A nanobody against an archaeal coenzyme F420:L-glutamate ligase

The starting design is a nanobody that lies across helices and loops of its target, an archaeal coenzyme F420:L-glutamate ligase. All structures and outcomes here are predicted by computation, and none has been measured.

Target sequence: MNFEEVVKKRASVRKYSDKLPDIKNLIKCIEIANLAPSPGNIALIKYIIIEDQEKIDEIAEACQQDFIRGSQILIVVCSEQKNAETAYESRGKKYTKQHAGAVIEHLLLEITNLGMASCWVGAYSDMILKRILEIPEDIDIEAILPIGYQSRLDKTMQRKKPVLENRIFFGTWKNKYRKPYTKISD

Starting design: QVQLQESGGGLVQAGDSLRLSCTTSGSISSLRERGWFRQAPGEEREFGASITSKGSTFYADSVKGRFTISRDNAKNTVYLQMNSLKAEDTAVYYCAALPKGRRYSEERYVYWGQGTQVTVSS

In silico complex, binder last:
Amino acid sequence: MNFEEVVKKRASVRKYSDKLPDIKNLIKCIEIANLAPSPGNIALIKYIIIEDQEKIDEIAEACQQDFIRGSQILIVVCSEQKNAETAYESRGKKYTKQHAGAVIEHLLLEITNLGMASCWVGAYSDMILKRILEIPEDIDIEAILPIGYQSRLDKTMQRKKPVLENRIFFGTWKNKYRKPYTKISD
Amino acid sequence: QVQLQESGGGLVQAGDSLRLSCTTSGSISSLRERGWFRQAPGEEREFGASITSKGSTFYADSVKGRFTISRDNAKNTVYLQMNSLKAEDTAVYYCAALPKGRRYSEERYVYWGQGTQVTVSS
Repeated sequence: MNFEEVVKKRASVRKYSDKLPDIKNLIKCIEIANLAPSPGNIALIKYIIIEDQEKIDEIAEACQQDFIRGSQILIVVCSEQKNAETAYESRGKKYTKQHAGAVIEHLLLEITNLGMASCWVGAYSDMILKRILEIPEDIDIEAILPIGYQSRLDKTMQRKKPVLENRIFFGTWKNKYRKPYTKISD
Repeated sequence: QVQLQESGGGLVQAGDSLRLSCTTSGSISSLRERGWFRQAPGEEREFGASITSKGSTFYADSVKGRFTISRDNAKNTVYLQMNSLKAEDTAVYYCAALPKGRRYSEERYVYWGQGTQVTVSS
């Protein structure tokens, strides 16, 4: 698949087949995700891979998102600040979340490129998940990624025709006018 | 080994409630979970709800909040309470079971009942 095909194919898949992903491919996805931009180089992204069905069921129940249990593997994406002694400025939090978002999107794209499917799950109880997974209080949970192969029964569709009319501006905010190129030397 | 028999289907009006029952013959202790699937005319069979041997319950988004799965182990029976029924709920409802020793998947249900028709008129 070329890049645009991967981007178009990536979707928030919520029904998975019974095919088990190869853990070696998931490690490759993590390697690729670590190439994402790291604003300020202040965050370390860490990953918990969960293969045990009982743990997957526990997480699905705790998140009240039942479709998660149908995935064959979960990746829980966490962030850790590299400099814990520095008071966090608003920029530090922003950079950490931006870096995590880039990493997660790289993960989702490479998962798709390798023929697997996933979904970015952002709604969960941090307290309950940290207890279940023994995650320290000072480590942030950024996402849960259920991973598997898209079921032929999955009806999730990615919309492919964005409306850009009110989203592109030239020069300044809300200016939709782009000046024509003027050939002075003509 | 394990046989499943549904009952309680019928014709109802939109907004009504209906309770389906699924009686299990054979060894329930060999089952990881029991659940309900449904198949509307011209559609593929889809997951509705399930209950595990530990009592945890799971629902498809389309029925969550309206349907409740429960069990009575003394009677080897699983129930599906369907409230606020809509025309879109019209389908053949199948009881199904997933054996222990398998990972969960909607595609790994092994035992199936014969189905019971639920028809919701507007």

Numbering is sequential along each chain and follows no antibody scheme. The binder's CDR1 and CDR2 face the helices, where R32, E33 and K54 form salt bridges with target D57, R69 and E54, respectively, and F58 rests against target E61, D66 and R69. In CDR3, R103 hydrogen-bonds to target E51 and Q72, Y104 lies against target Q53, R69 and G70, and residues 105 to 108 follow the target loop from K15 to D18. Framework residues E44, D61 and K64 pair with target R152, R14 and D66. Each mutant is made from, and compared with, the best design so far, called the parent sequence.

1. S105L and R108K together have a negative predicted effect. Leucine keeps the serine's contact with target D18, but lysine only grazes that residue and loses the arginine's hydrogen bonds to the D18 backbone and target Q72. The framework salt bridges to target R14 and R152 also go. Losing arginine's broad hydrogen-bonding group may be the cost, though the two substitutions are not separated.

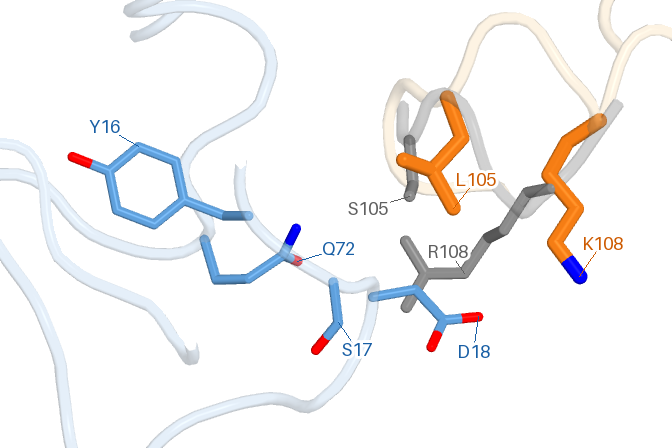
R108K and S105L, with old side chains in gray, new ones in orange, and target Y16, S17, D18 and Q72 in blue. Only one of the repeated predictions is pictured each time, with dashes for its possible hydrogen bonds; the discussion ignores those that don't recur across predictions.

2. For E33D in CDR1, the predicted effect is positive. Aspartate keeps the salt bridge to target R69, and neighbouring binder R32 gains packing against target Q53. The shorter acid may hold the same charge pair while leaving its neighbour more room. E33D joins the parent sequence.

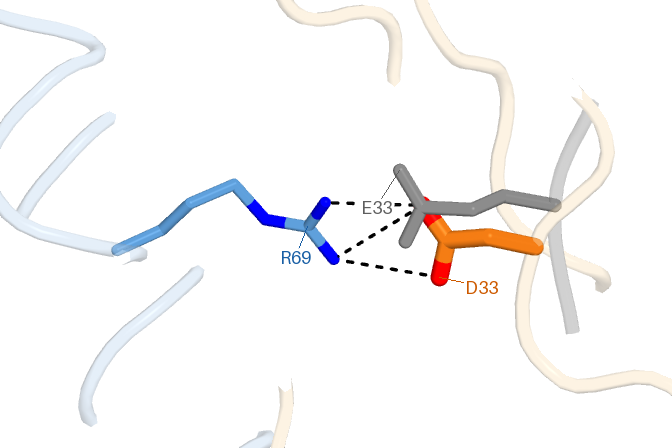
E33D beside target R69.

3. E107T in CDR3 has a negative predicted effect. Glutamate lies against target S17 and D18 and hydrogen-bonds to the D18 backbone, whereas threonine scarcely reaches D18. Binder S105 also loses its packing there. The long side chain's contacts seem to outweigh any repulsion between the two acids.

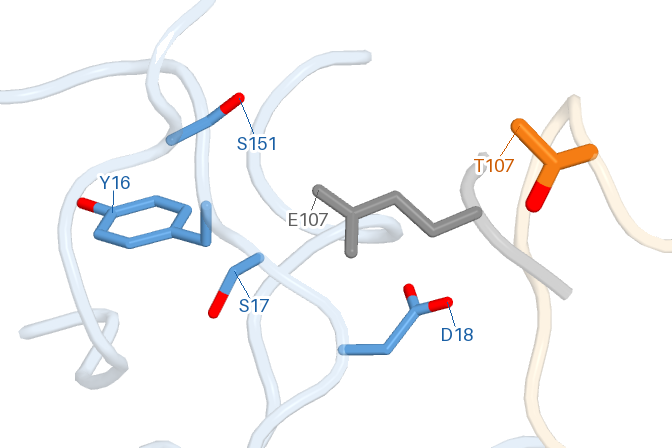
E107T with target Y16, S17, D18 and S151.

4. With S50T and Y104R, the predicted effect is strongly negative. In the parent sequence, S50 hydrogen-bonds to target R69 and Y104 covers target Q53, R69 and G70, but the mutant cannot be placed reliably. An arginine beside target R69 could be repelled, although the extra methyl group at binder position 50 may also matter.

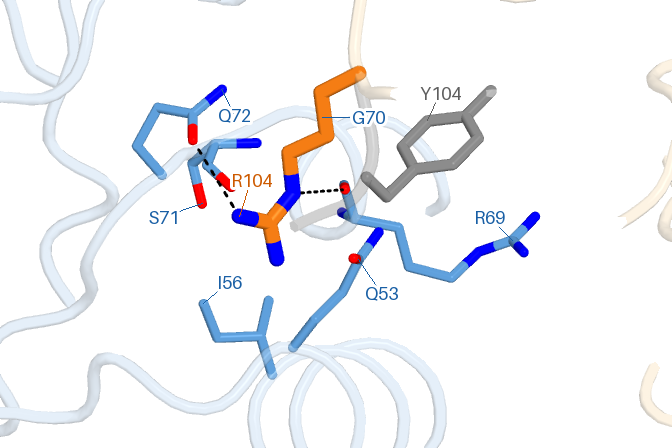
Y104R among target Q53, R69, G70 and Q72.

5. Pairing Y104F with S105Y gives a negative predicted effect. Phenylalanine keeps only the packing against target R69, losing the backbone hydrogen bonds to target Q53 and Q72. The new tyrosine reaches target K15, Y16 and G70, but the binder shifts, and its Y59 and K64 lose their bonds to target D66. The new contacts apparently fail to repay that disruption.

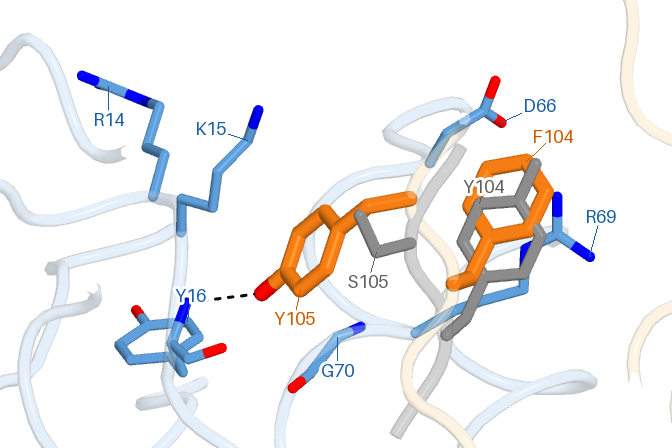
Y104F and S105Y near target K15, Y16, R69 and G70, with the old binder laid onto the new pose.

6. S105H alone is about neutral in its predicted effect. Histidine keeps the contact with target D18, adds packing on target S17, and hydrogen-bonds to the target backbone at Y16 and D18. Meanwhile, binder Y104 loses target G70 and binder E107 loses target S17. Gains and losses seem to cancel, and the parent sequence keeps serine.

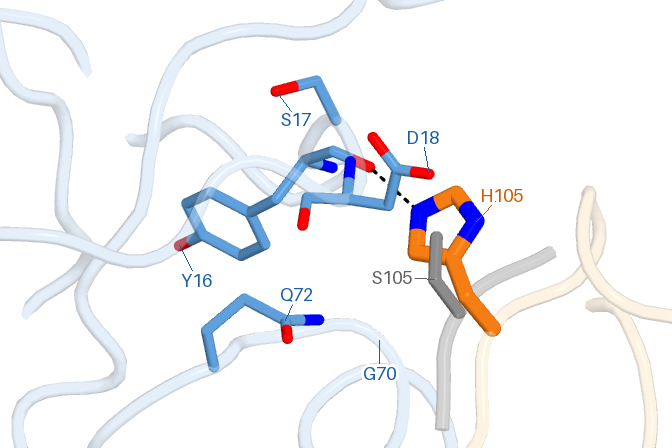
S105H with target Y16, S17, D18, G70 and Q72.

7. The predicted effect of F58R with R103Q is strongly negative, and no dependable pose emerges. The substitutions remove a ring lying across target D57, E61, D66 and R69, and an arginine that touches target L20 and bonds to the target backbone at E51 and Q72. Either the lost flat surface or glutamine's shorter reach could be responsible.

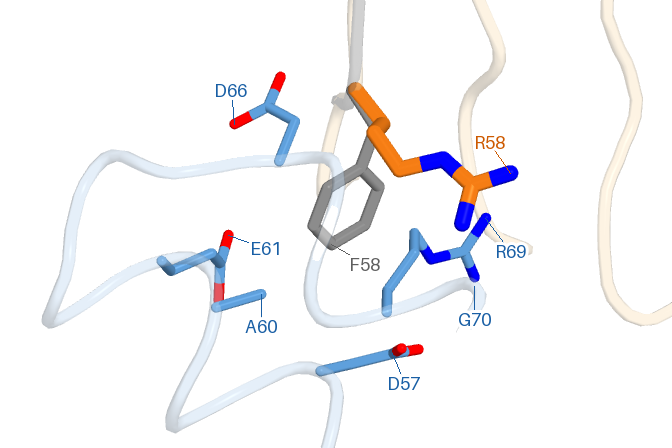
F58R laid onto the earlier pose, with target D57, E61, D66 and R69.

8. S56E plus S105F has a strongly negative predicted effect, leaving the binder's placement uncertain. In the parent sequence, S56 hydrogen-bonds to target E61 and S105 touches target D18. Glutamate would plausibly repel target E61, while phenylalanine offers the polar loop no side-chain hydrogen bonds. Their separate shares are unknown.

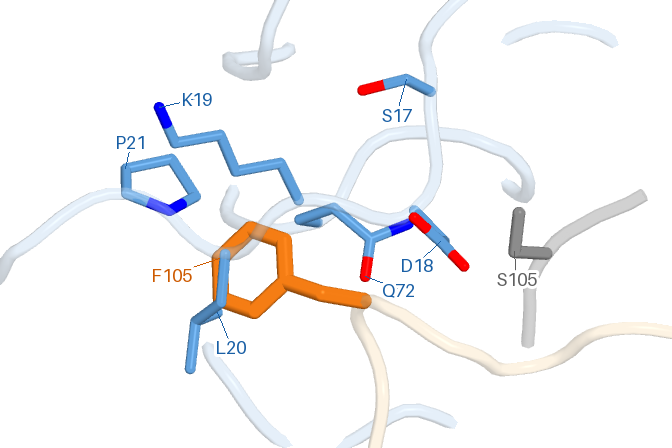
S105F laid onto the earlier pose, near target S17, D18, L20 and Q72.

9. When D33Y and F58Y are combined, the predicted effect is negative. Binder Y33 trades the salt bridge with target R69 for hydrogen bonds to target Q53 and D57. Binder Y58 still meets target D66 and R69 but no longer D57 or E61. Both the missing charge pair and the reduced packing may contribute.

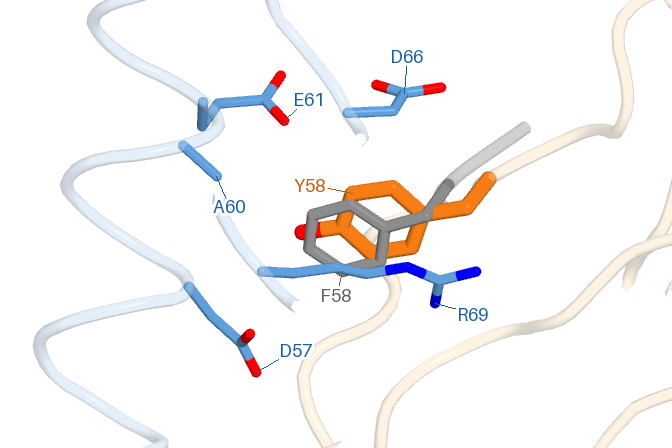
F58Y with target D57, A60, E61, D66 and R69.

10. T52S in CDR2 and V110D in CDR3 have a positive predicted effect. Their own contacts do not explain it: position 52 only brushes target R69 before and after, and position 110 has no stable target contact. Elsewhere, binder S105 gains a hydrogen bond to the target Y16 backbone and packing on S17, while binder R103 gains target Q53 but loses E51. Some packing by binder E44 and F58 also goes. The benefit may be indirect, and both substitutions enter the parent sequence.

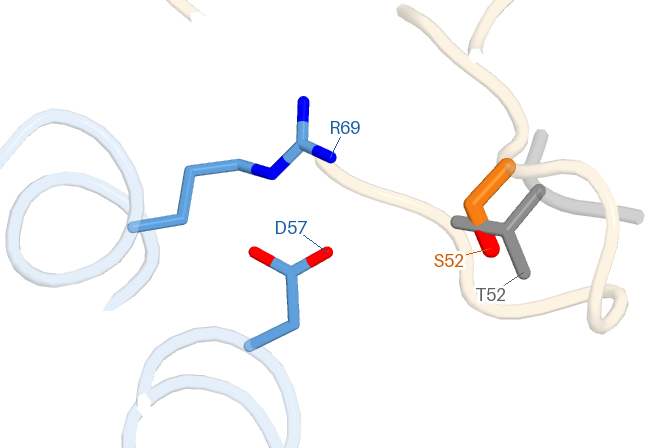
T52S near target D57 and R69.

11. For L31R with E106Y, the predicted effect is strongly negative, and the complex has no reliable arrangement. Binder L31 makes no lasting target contact, whereas E106 packs and forms a salt bridge with target K15. Losing that charge pair is a plausible cause, but the new arginine cannot be excluded.

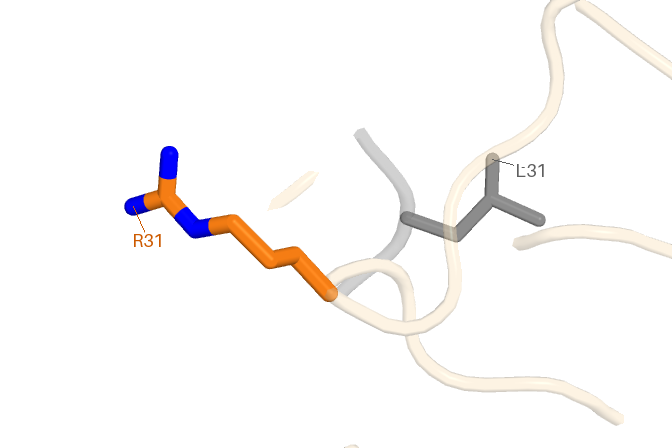
L31R laid onto the earlier pose, with no target residue close enough to draw.

12. S56T in CDR2 has essentially no predicted effect. A hydrogen bond to target E61 gives way to packing against the same residue, suggesting that either small side chain fits. The parent sequence stays as it is.

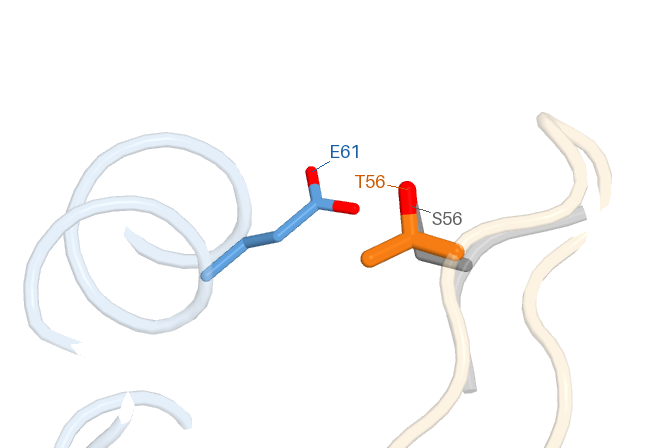
S56T beside target E61.

13. D33E and S105G produce a strongly negative predicted effect, with no trustworthy pose. The first undoes the favourable shortening of the acid facing target R69. The second removes a serine that now bonds to the target Y16 backbone and lies against S17 and D18. Glutamate supports a pose in the starting design, so glycine may add to the damage by loosening CDR3.

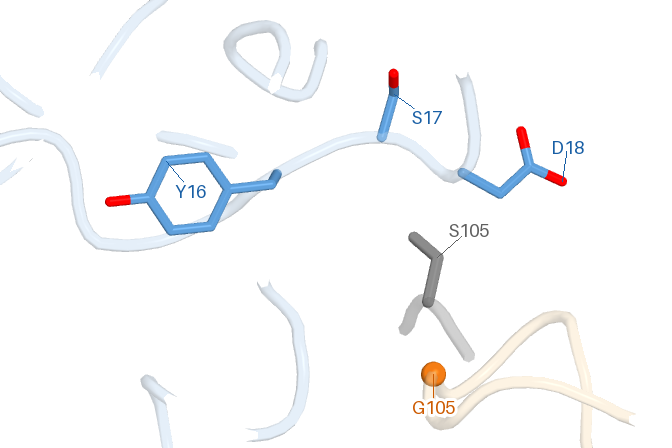
S105G with target Y16, S17 and D18.

14. The predicted effect of R108I is negative. Arginine at this stage forms a salt bridge with target D18, while isoleucine makes no persistent contact. Binder R103 and Y104 regain hydrogen bonds to target E51 and Q53, apparently without compensating. Since lysine also engages poorly in mutant 1, arginine's reach and shape may matter alongside its charge.

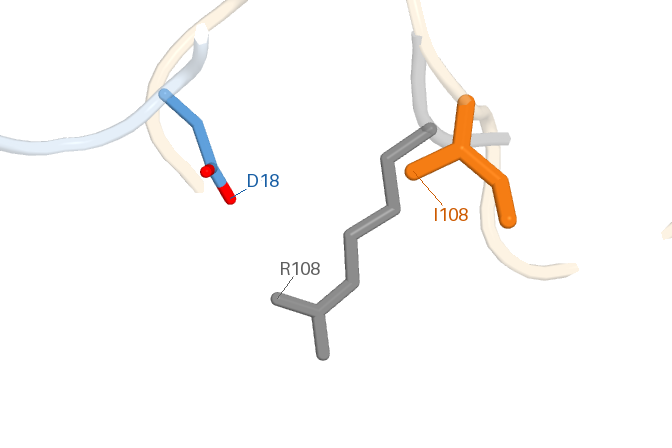
R108I beside target D18.

15. R103P with S105P is strongly negative in its predicted effect, and the binder cannot be confidently positioned. In the parent sequence, R103 engages target L20, Q53 and Q72, and S105 engages target Y16 to D18. Proline cannot donate hydrogen bonds and restricts the backbone, so the pair may both remove contacts and distort CDR3.

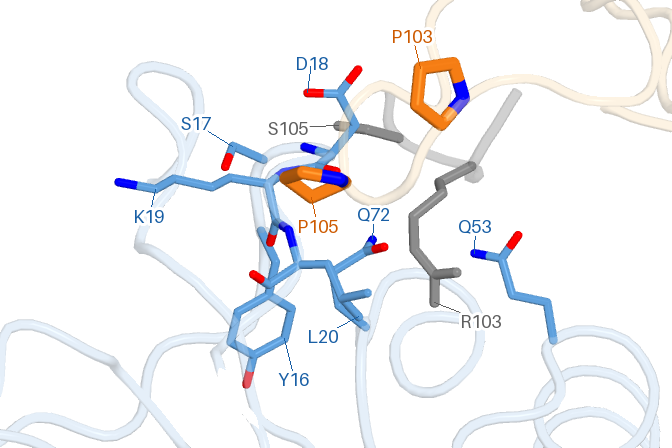
R103P and S105P laid onto the earlier pose, with target Y16, D18, L20, Q53 and Q72.

The best design overall is mutant 10, which carries E33D, T52S and V110D. It is predicted to bind far better than the starting design, with a confidently modelled interface.

Final design: QVQLQESGGGLVQAGDSLRLSCTTSGSISSLRDRGWFRQAPGEEREFGASISSKGSTFYADSVKGRFTISRDNAKNTVYLQMNSLKAEDTAVYYCAALPKGRRYSEERYDYWGQGTQVTVSS

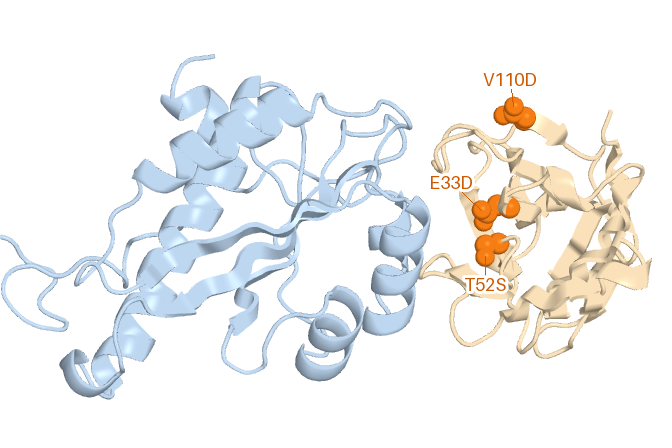
The final complex, with the target in pale blue, the binder in pale orange, and side chains that differ from the start as orange spheres.

The predictions favour a binder that surrounds target R69 with a short acid at position 33, a serine at 50, and the aromatic rings of F58 and Y104. Along CDR3, they favour R103 against target Q72, E106 against target K15, a long glutamate at 107 beside target S17, and R108 against target D18. Serine or threonine suits binder position 56, and serine or histidine suits 105. Binder S52 and D110 are favoured as a pair, despite making little direct contact.

Single substitutions support the choices at binder positions 33, 56, 105, 107 and 108, while the rest are inferred from paired changes. On that evidence, the predictions argue against breaking the salt bridges, shortening residue 107, replacing the aromatic rings with arginine, placing an acid opposite target E61, or putting proline or glycine into the contacting stretch of CDR3.